# Reading a nanobody interface, one swap at a time

Our target is the carrier domain-containing protein from Leptospira, and carrier domains are small helical proteins that ferry chemical intermediates between enzymes. The binder is a nanobody. Everything here about structure or binding is computed; nothing has been measured. Residues are numbered sequentially along each chain.

Target sequence: MNETSLMDLRQEIGELVSRVIREGNGREVLVPQDVRLVQQGYLDSISFVNLILIIQEKYNISIDISDLQEDNFGSVSEISNFVLMSKRSQEDPTGKDRFGEN

Starting nanobody: QVQLVETGGGLVQAGGSLRLSCATSGFISSNALIGWYRQAPGKERELVASITYDGGALYADSVKGRFTISRDNAKNTISLEMNSLKPDDTAVYYCNILNLFGRGPGNWGQGTQVTVSS

This is the structural model for those sequences.
């Protein structure tokens, strides 16, 4: 059974954020799941856009630019939830799934 | 103070194409994004595309695949290529500096009218 869990997405997206930070300033940073990435200074706006482009390609999803201006894209946790929901919308999931709500 | 001037609007039949241009004057930080916005009659202004200094582009789903934003840093211009236009794309189009998660843009230009007839 091939399934993507929210916990797996949080780990993968957290690692992507750490990589973007490292490429920008050379620092290894563990990124808390709920911090506001841009507002709390982990990423600048350009790095955040680049992260979103990487996520679109990696997960084969479409992210509306207006979503970036709302609270649902500000943290690793929020981005991970969006990716999970977007992947479920692209699939026709009739099987069991740990994250059937939201 | 940065000034942005929109040109290239016009009347076009559905399915047609237009290229909008945004000329910038003054200094724009390499950390700033430029966005194209549109405002249809009776509706709020909405962001449809943005571009980073190094060319990273994002779009609203309603225009993705049909619109392409690009920039020419040597000429200080940002362009919006609009293809497969629909009547719902009818609006005044504006360009401005985009601040993600921050205050909205300050001063709006006059914009350029795009009218798509069926």
């Amino acid at each position: 059974m091939n399934e993507t869990s929210l916990m797996d997405l949080r780990q993968e997206i957290g690692e992507l954020v750490s990589r973007v930070i490292r490429e920008g300033n050379g620092r290894e940073v563990l990124v808390p799941q709920d911090v506001r990435l841009v507002q709390q200074g982990y990423l600048d706006s350009i790095s955040f856009v680049n992260l979103i482009l990487i996520i679109q390609e990696k997960y084969n999803i479409s992210i509306d630019i207006s979503d970036l201006q709302e609270d649902n894209f500000g943290s690793v946790s929020e981005i991970s939830n969006f990716v999970l929901m977007s992947k479920r919308s692209q699939e026709d999931p009739t099987g069991k799934d740990r994250f059937g709500e939201n | 103070q940065v000034q942005l001037v929109e040109t290239g609007g016009g009347l076009v039949q559905a399915g047609g194409s237009l290229r909008l241009s945004c000329a910038t004057s003054g200094f724009i930080s390499s950390n700033a994004l430029i966005g194209w916005y549109r405002q249809a009659p009776g509706k709020e202004r909405e962001l449809v595309a943005s571009i980073t200094y190094d060319g990273g582009a994002l779009y609203a789903d309603s225009v993705k695949g049909r619109f392409t934003i690009s920039r020419d840093n040597a000429k200080n211009t940002i362009s919006l290529e609009m293809n497969s236009l629909k009547p719902d794309d009818t609006a005044v189009y504006y360009c401005n500096i985009l601040n993600l998660f921050g205050r909205g843009p300050g001063n709006w230009g006059q914009g350029t009218q795009v009218t798509v007839s069926s």

Let's look at how the starting design sits. Its central side chains face a largely greasy patch on the target. Leu58, in the second binding loop (CDR2), rests against the target's Val49, Ile52, Leu53 and Ile65. From the third loop (CDR3), Phe101 covers Val38, Gln39, Phe48 and Leu68, while Leu100 meets Ser45. Leu33, in CDR1, and Thr52, in CDR2, both reach Ile46 and Val49.

The rim is more polar. The nanobody's Lys64 hydrogen-bonds to the target's Gln56 and Ser62, and Asp61 to Ser62. Tyr59 pairs with Ile65, backbone to backbone. This is our first working design, and each variant is compared with whichever design holds that place.

## Variant 1: positions 30 and 58

The swaps are asparagine in place of Ser30 and isoleucine in place of Leu58. Ser30, in CDR1, only grazes the target's Ile46, while Leu58 sits among Val49, Ile52, Leu53 and Ile65.

Predicted binding is reduced, and the working design stays. The model gives no trustworthy arrangement, so new contacts can't be read. Isoleucine is as greasy as leucine but branches differently, so a poorer fit at 58 is one plausible reason.

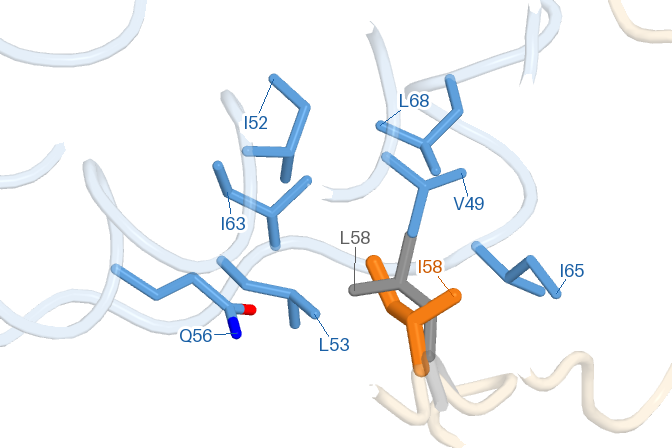
Close-up of isoleucine in place of Leu58, with the old side chain gray, the new one orange, and the target's Val49, Ile52, Leu53, Gln56, Ile63, Ile65 and Leu68 blue. The close-ups each come from a single predicted structure, whose polar contacts are dashed; the description keeps to bonds found in a majority of the models.

## Variant 2: positions 58 and 101

Here we have threonine in place of Leu58 and arginine in place of Phe101. Leu58 keeps its greasy neighbors; Phe101 lies against the target's Val38, Gln39, Phe48 and Leu68.

The calculation strongly disfavors this pair, which is dropped. No reliable pose emerges. Arginine probably suffers from placing a charge where an aromatic ring met mostly greasy side chains, though threonine may share the blame.

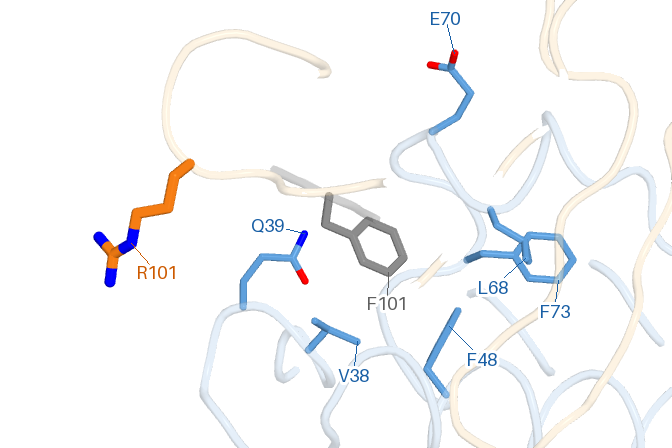
Close-up of arginine in place of Phe101, laid onto the earlier design's pose, with the target's Val38, Gln39, Phe48, Leu68, Glu70 and Phe73.

## Variant 3: positions 98 and 101

Now arginine goes in place of Leu98 and isoleucine in place of Phe101. Leu98, in CDR3, just brushes the target's Gln69. Phe101 is the larger contact, covering Val38, Gln39, Phe48 and Leu68.

Predicted binding is sharply reduced, so we keep what we had. The modelled placement is too uncertain to interpret. Isoleucine is greasy but has no ring, and may cover less of this surface; the arginine can't be ruled out as a cause.

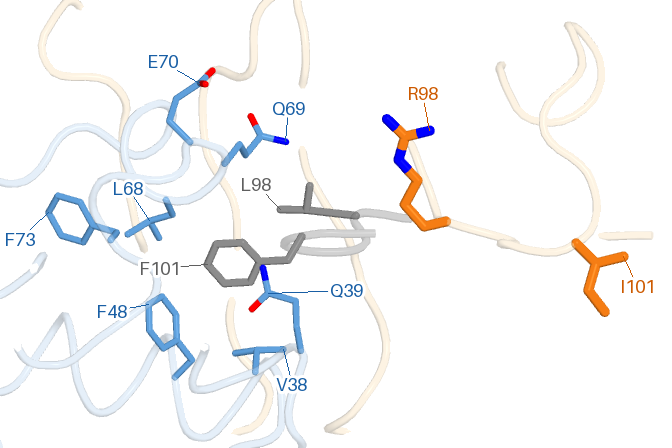
Close-up of isoleucine in place of Phe101 and arginine in place of Leu98, laid onto the earlier design's pose, with the target's Val38, Gln39, Phe48, Leu68, Gln69, Glu70 and Phe73.

## Variant 4: positions 33 and 58

This one carries isoleucine in place of Leu33 and asparagine in place of Leu58. Leu33 touches the target's Ser45, Ile46 and Val49, and Leu58 fills its usual spot beside Val49, Ile52, Leu53 and Ile65.

Binding is predicted to fall a long way, and the variant is set aside. We get no dependable view of the new contacts. Asparagine is polar, which probably sits badly among those greasy neighbors, but the two swaps aren't separated.

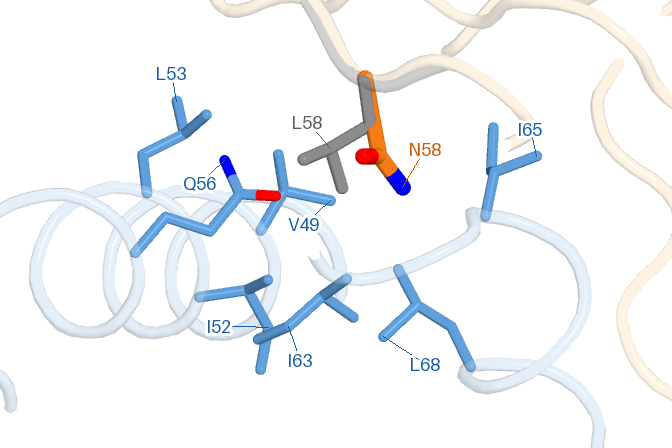
Close-up of asparagine in place of Leu58, laid onto the earlier design's pose, with the target's Val49, Ile52, Leu53, Gln56, Ile63, Ile65 and Leu68.

## Variant 5: positions 56 and 59

Take proline in place of Gly56 and lysine in place of Tyr59, both in CDR2. Gly56 skims the target's Val49 and Leu53. Tyr59 contributes its backbone pairing with Ile65.

The pair is heavily disfavored by the calculation, and the working design is untouched. Nothing certain can be said about where the new side chains go. Proline is rigid where glycine is flexible, so a strained loop is a reasonable guess.

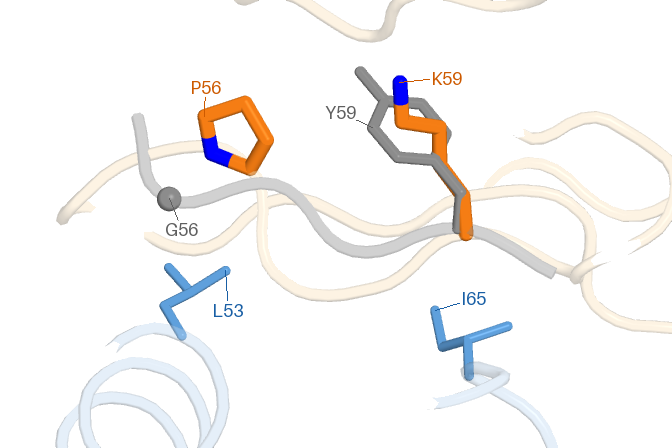
Close-up of lysine in place of Tyr59 and proline in place of Gly56, laid onto the earlier design's pose, with the target's Leu53 and Ile65.

## Variant 6: positions 52 and 58

We try asparagine in place of Thr52 and glycine in place of Leu58. Thr52 leans on the target's Ile46 and Val49; Leu58 on Val49, Ile52, Leu53 and Ile65.

Predicted binding is far lower, so neither swap is kept. The pose is again unresolved. Glycine has no side chain to fill the space leucine occupied, which likely matters, although the change at 52 came along with it.

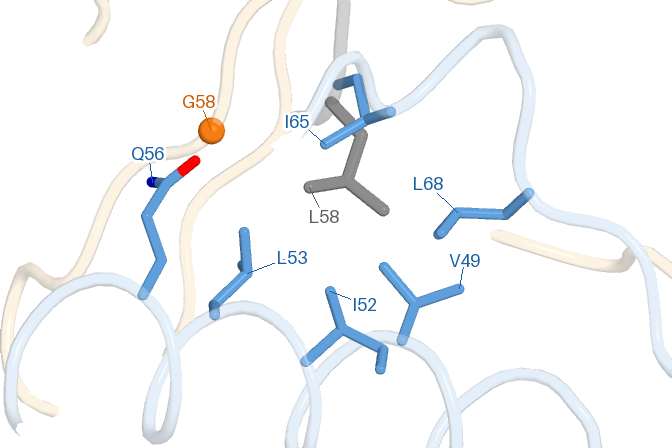
Close-up of glycine in place of Leu58, with the target's Val49, Ile52, Leu53, Gln56, Ile65 and Leu68.

## Variant 7: positions 32 and 100

The swaps are leucine in place of Ala32, in CDR1, and glutamine in place of Leu100, in CDR3. Ala32 has only a glancing touch on the target's Ile46, and Leu100 sits against Ser45.

Once more the drop in predicted binding is large, and the variant goes no further. Its contacts can't be trusted. Glutamine is polar, and may suit the greasy surface near Ser45 less well than leucine, but added bulk at 32 could matter too.

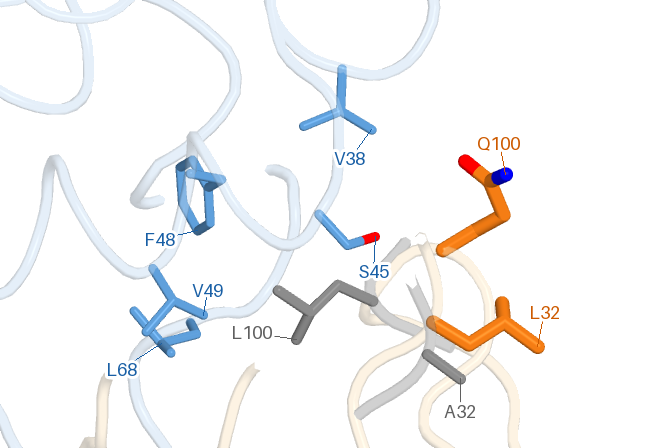
Close-up of glutamine in place of Leu100 and leucine in place of Ala32, with the target's Val38, Ser45, Phe48, Val49 and Leu68.

## Variant 8: positions 53 and 100

Next come leucine in place of Tyr53 and phenylalanine in place of Leu100. Tyr53, in CDR2, scarcely meets the target's Ile46, and Leu100 rests on Ser45.

Predicted binding is essentially unchanged, so the working design holds its place. Phe100 now reaches Phe48, Val49, Ile65 and Leu68, and its backbone hydrogen-bonds to Ser45. Leu53 has no lasting contact, and Thr52 loses Ile46. Why the new contacts bring no gain isn't clear from the model.

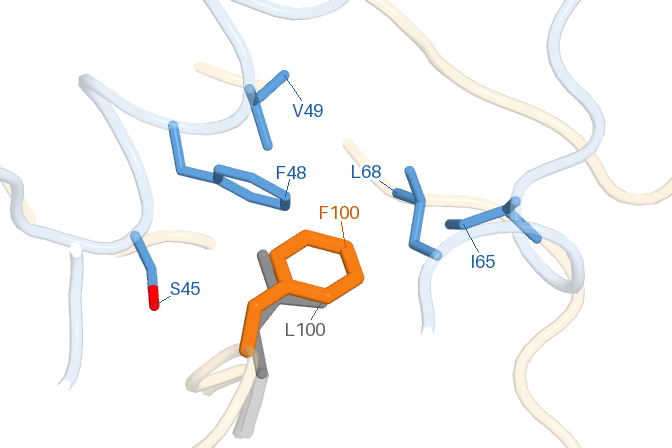
Close-up of phenylalanine in place of Leu100, with the target's Ser45, Phe48, Val49, Ile65 and Leu68.

## Variant 9: positions 52 and 56

Consider leucine in place of Thr52 and isoleucine in place of Gly56. Thr52 contacts the target's Ile46 and Val49, while Gly56 lightly touches Val49 and Leu53.

The calculation disfavors the combination by a wide margin, and we move on without it. There is no settled pose to examine. Both swaps add greasy character, but also bulk, and crowding is a plausible cost.

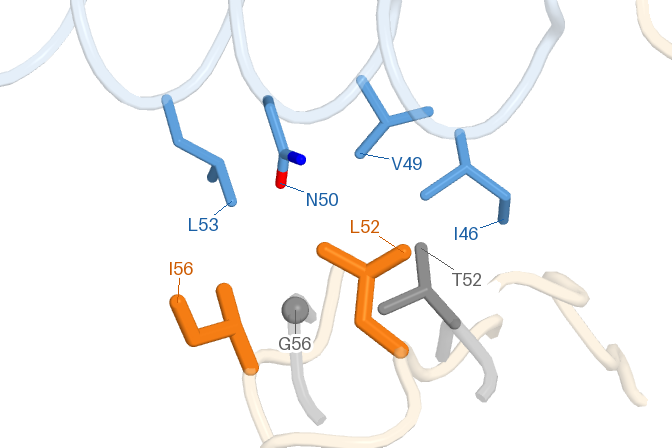
Close-up of leucine in place of Thr52 and isoleucine in place of Gly56, with the target's Ile46, Val49, Asn50 and Leu53.

## Variant 10: positions 52 and 58

Methionine goes in place of Thr52 and serine in place of Leu58. The old threonine meets the target's Ile46 and Val49; the old leucine meets Val49, Ile52, Leu53 and Ile65.

Predicted binding is much reduced, leaving the working design as it was. The new interface stays undefined. Serine is both smaller and more polar than leucine, so it probably leaves the greasy neighbors poorly covered, with methionine's share unknown.

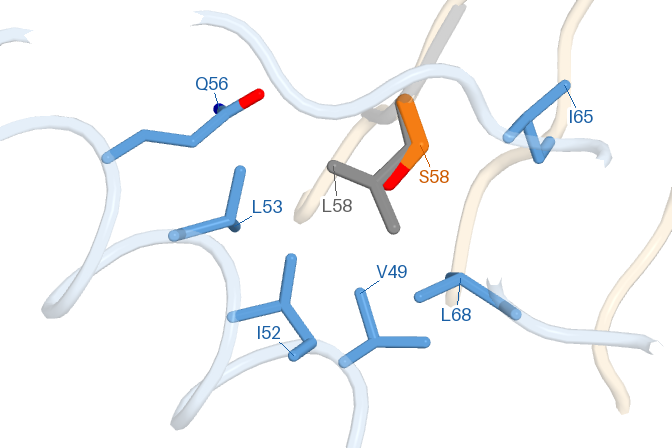
Close-up of serine in place of Leu58, laid onto the earlier design's pose, with the target's Val49, Ile52, Leu53, Gln56, Ile65 and Leu68.

## Variant 11: positions 33 and 101

Here histidine stands in place of Leu33 and lysine in place of Phe101. Leu33 faces the target's Ser45, Ile46 and Val49, and Phe101 faces Val38, Gln39, Phe48 and Leu68.

A steep loss of binding is predicted, and neither swap is carried forward. The model can't place the new side chains with confidence. Lysine swaps a greasy ring for a charged chain, a likely handicap here, but histidine may contribute.

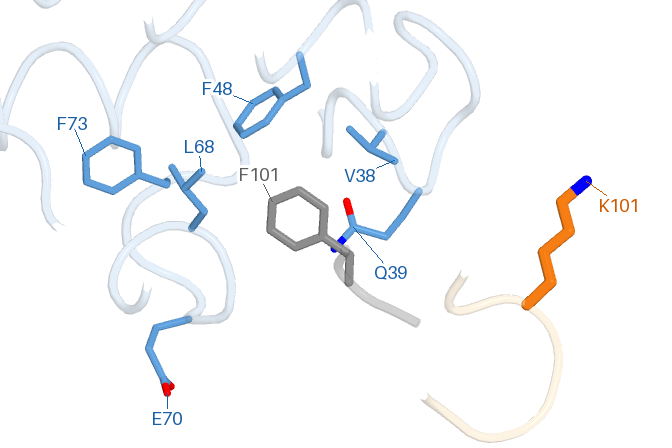
Close-up of lysine in place of Phe101, laid onto the earlier design's pose, with the target's Val38, Gln39, Phe48, Leu68, Glu70 and Phe73.

## Variant 12: positions 58 and 101

This variant has tyrosine in place of Leu58 and tyrosine in place of Phe101. The first position borders the target's Val49, Ile52, Leu53 and Ile65, the second Val38, Gln39, Phe48 and Leu68.

The pair is strongly disfavored by the calculation and is left behind. No firm contacts can be assigned. Tyrosine keeps a ring at 101 but adds a polar hydroxyl, and at 58 it is bulkier than leucine; either could hurt.

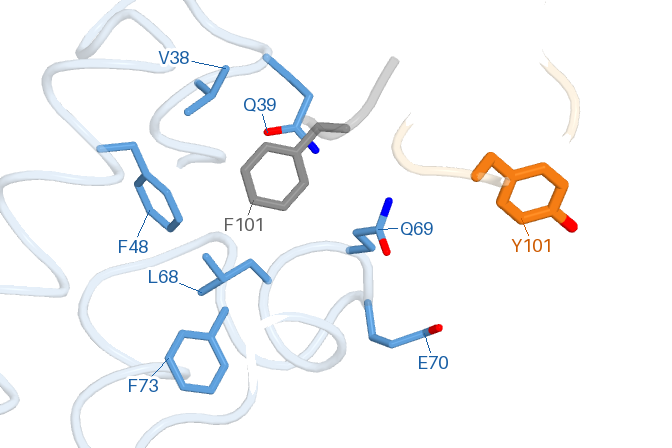
Close-up of tyrosine in place of Phe101, laid onto the earlier design's pose, with the target's Val38, Gln39, Phe48, Leu68, Gln69, Glu70 and Phe73.

## Variant 13: positions 30 and 101

We have leucine in place of Ser30 and threonine in place of Phe101. Ser30 grazes the target's Ile46; Phe101 spans Val38, Gln39, Phe48 and Leu68.

Predicted binding is reduced, less drastically than in the variant before, and the working design remains. The pose isn't reliable enough to show new contacts. Threonine is much smaller than phenylalanine, so lost coverage is the likeliest reason.

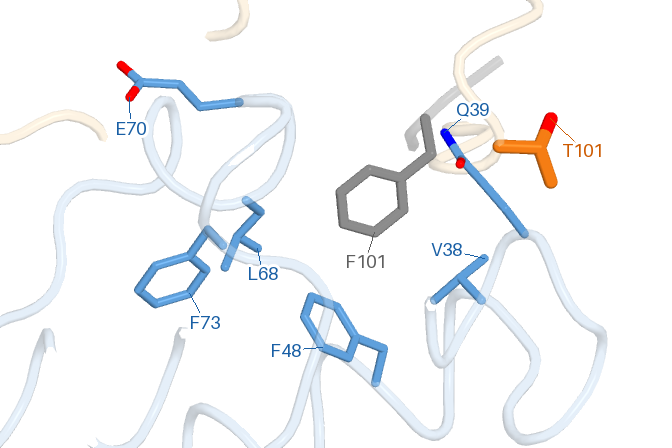
Close-up of threonine in place of Phe101, with the target's Val38, Gln39, Phe48, Leu68 and Glu70, and Phe73.

## Variant 14: positions 56 and 59

Back to CDR2, with serine in place of Gly56 and phenylalanine in place of Tyr59. Gly56 merely skims the target's Val49 and Leu53, and Tyr59 pairs with Ile65 through the backbone.

Predicted binding is improved, and both swaps enter the working design. Ser56 now hydrogen-bonds to the target's Asn50. Phe59 keeps the backbone pairing, while Phe101 lets go of Leu68. The new polar contact may help, but the two swaps aren't tested apart.

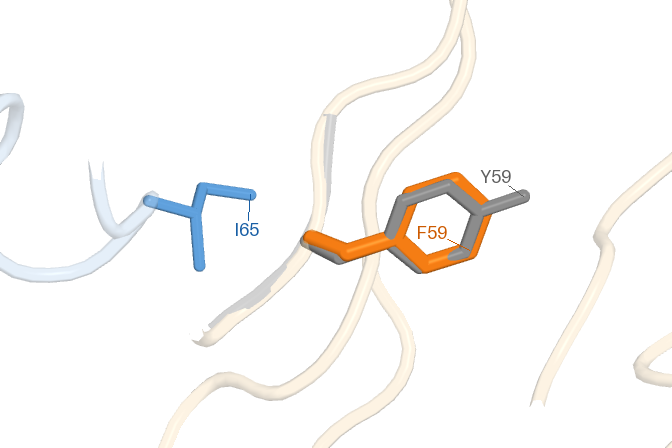
Close-up of phenylalanine in place of Tyr59, with the target's Ile65.

## Variant 15: positions 50 and 98

On that new background, we put alanine in place of Ser50 and isoleucine in place of Leu98. Ser50, in CDR2, brushes the target's Ile65, and Leu98 brushes Gln69.

The calculation favors this variant, which becomes the working design. Ala50 still just brushes Ile65, and Ile98 has no lasting contact. Elsewhere, Leu33 now touches Val49 and Leu100 touches Phe48. The swapped residues' own contacts don't explain the gain, so any effect may be indirect.

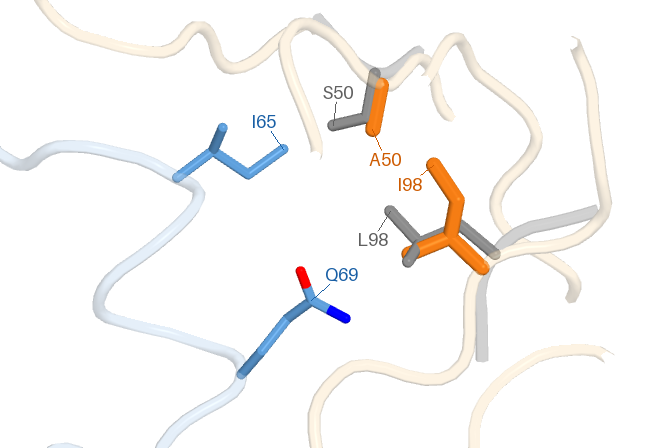
Close-up of alanine in place of Ser50 and isoleucine in place of Leu98, with the target's Ile65 and Gln69.

## Variant 16: positions 58 and 59

Now isoleucine goes in place of Leu58 and methionine in place of Phe59. Leu58 covers the target's Val49, Ile52, Leu53 and Ile65; Phe59 holds the backbone pairing with Ile65.

Predicted binding is reduced, and the swaps are not adopted. This time we can see the contacts: Ile58 keeps Ile52 and Ile65 and gains Leu68, but loses Val49 and Leu53. Met59 retains the pairing. Isoleucine's different shape may explain the shifted contacts, though methionine could also weigh in.

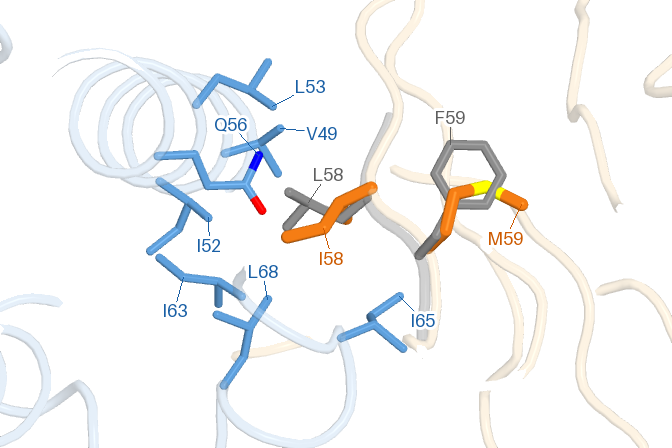
Close-up of isoleucine in place of Leu58 and methionine in place of Phe59, with the target's Val49, Ile52, Leu53, Gln56, Ile63, Ile65 and Leu68.

## Variant 17: positions 31 and 57

The swaps are arginine in place of Asn31, in CDR1, and glycine in place of Ala57, in CDR2. Asn31 sits against the target's Asp44, and Ala57 barely meets Leu53.

Predicted binding is about level, so the working design stays. Arg31 forms a salt bridge with Asp44, as opposite charges can, and a hydrogen bond to Ser47. Leu100 gains contact with Ser45, including a backbone hydrogen bond, and Phe101 reaches Gly74. Against that, Ser56 loses its hydrogen bond to Asn50, which may offset the gains.

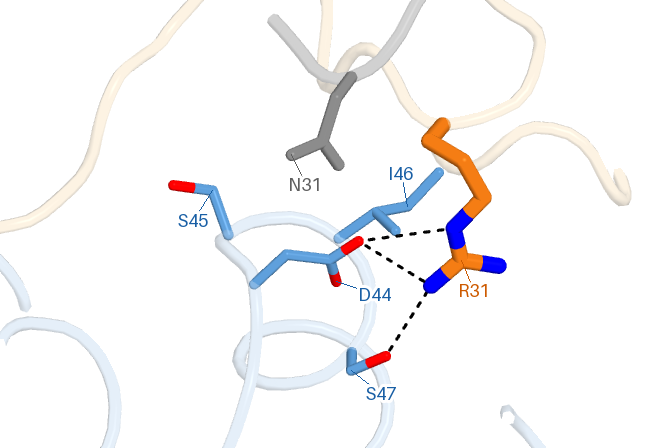
Close-up of arginine in place of Asn31, with the target's Asp44, Ser45, Ile46 and Ser47.

## Variant 18: positions 56 and 57

We turn to arginine in place of Ser56 and threonine in place of Ala57. Ser56 hydrogen-bonds to the target's Asn50, and Ala57 lightly touches Leu53.

Predicted binding is reduced, and the working design is kept. Arg56 retains the bond to Asn50 and also lies against Asn50 and Leu53; Thr57 changes little. Leu100, however, loses Phe48. Arginine's extra bulk and charge may cost more than its contacts return, but the model doesn't settle it.

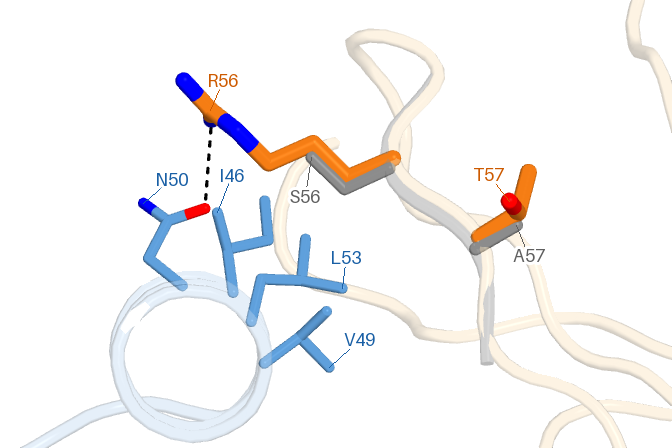
Close-up of arginine in place of Ser56 and threonine in place of Ala57, with the target's Ile46, Val49, Asn50 and Leu53.

## The overall best

The best design is the one from variant 15, carrying Ala50, Ser56, Phe59 and Ile98. Its predicted binding is far better than the starting design's, and confidence in its modelled interface is moderate.

Final nanobody: QVQLVETGGGLVQAGGSLRLSCATSGFISSNALIGWYRQAPGKERELVAAITYDGSALFADSVKGRFTISRDNAKNTISLEMNSLKPDDTAVYYCNIINLFGRGPGNWGQGTQVTVSS

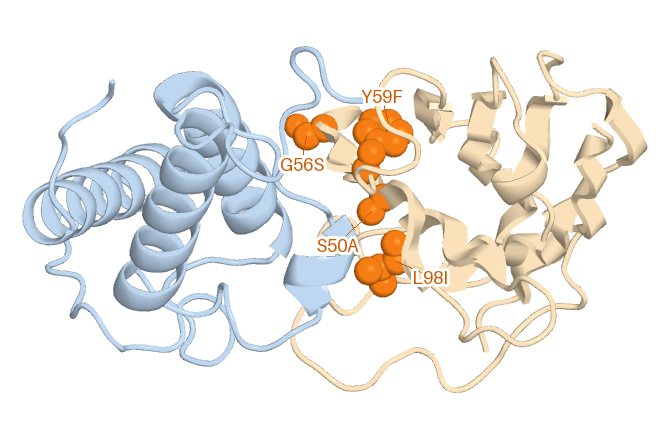
The whole final complex, with the target pale blue, the binder pale orange, and the side chains that differ from the start shown as orange spheres.

## What this target wants from a binder

The predictions favor a greasy center with a polar rim. At binder position 58, keep leucine against the target's Val49, Ile52, Leu53 and Ile65. Small, polar, bulkier and even isoleucine replacements all appear in disfavored variants, always with a partner swap. At 101, keep phenylalanine near Val38, Gln39 and Phe48. Charged, smaller and tyrosine replacements fare poorly there, with the same caveat.

Evidence is thinner elsewhere. Leucine at 33 and threonine at 52 are the safer choices, since every variant changing them is disfavored. Position 100 accepts leucine, and phenylalanine looks tolerable; glutamine appears only in a disfavored pair.

At 56, a small serine that can hydrogen-bond to Asn50 is favored alongside phenylalanine at 59. Proline, isoleucine and arginine at 56 all sit in disfavored pairs, as do lysine and methionine at 59. On the rim, Lys64 and Asp61 supply hydrogen bonds and were never varied, so their importance is untested. Arginine at 31 can pair with Asp44, yet brings no predicted gain in the pair tried.

The broader lesson is to protect the greasy core, add polar groups where a polar partner waits, and not assume that more contacts mean better predicted binding.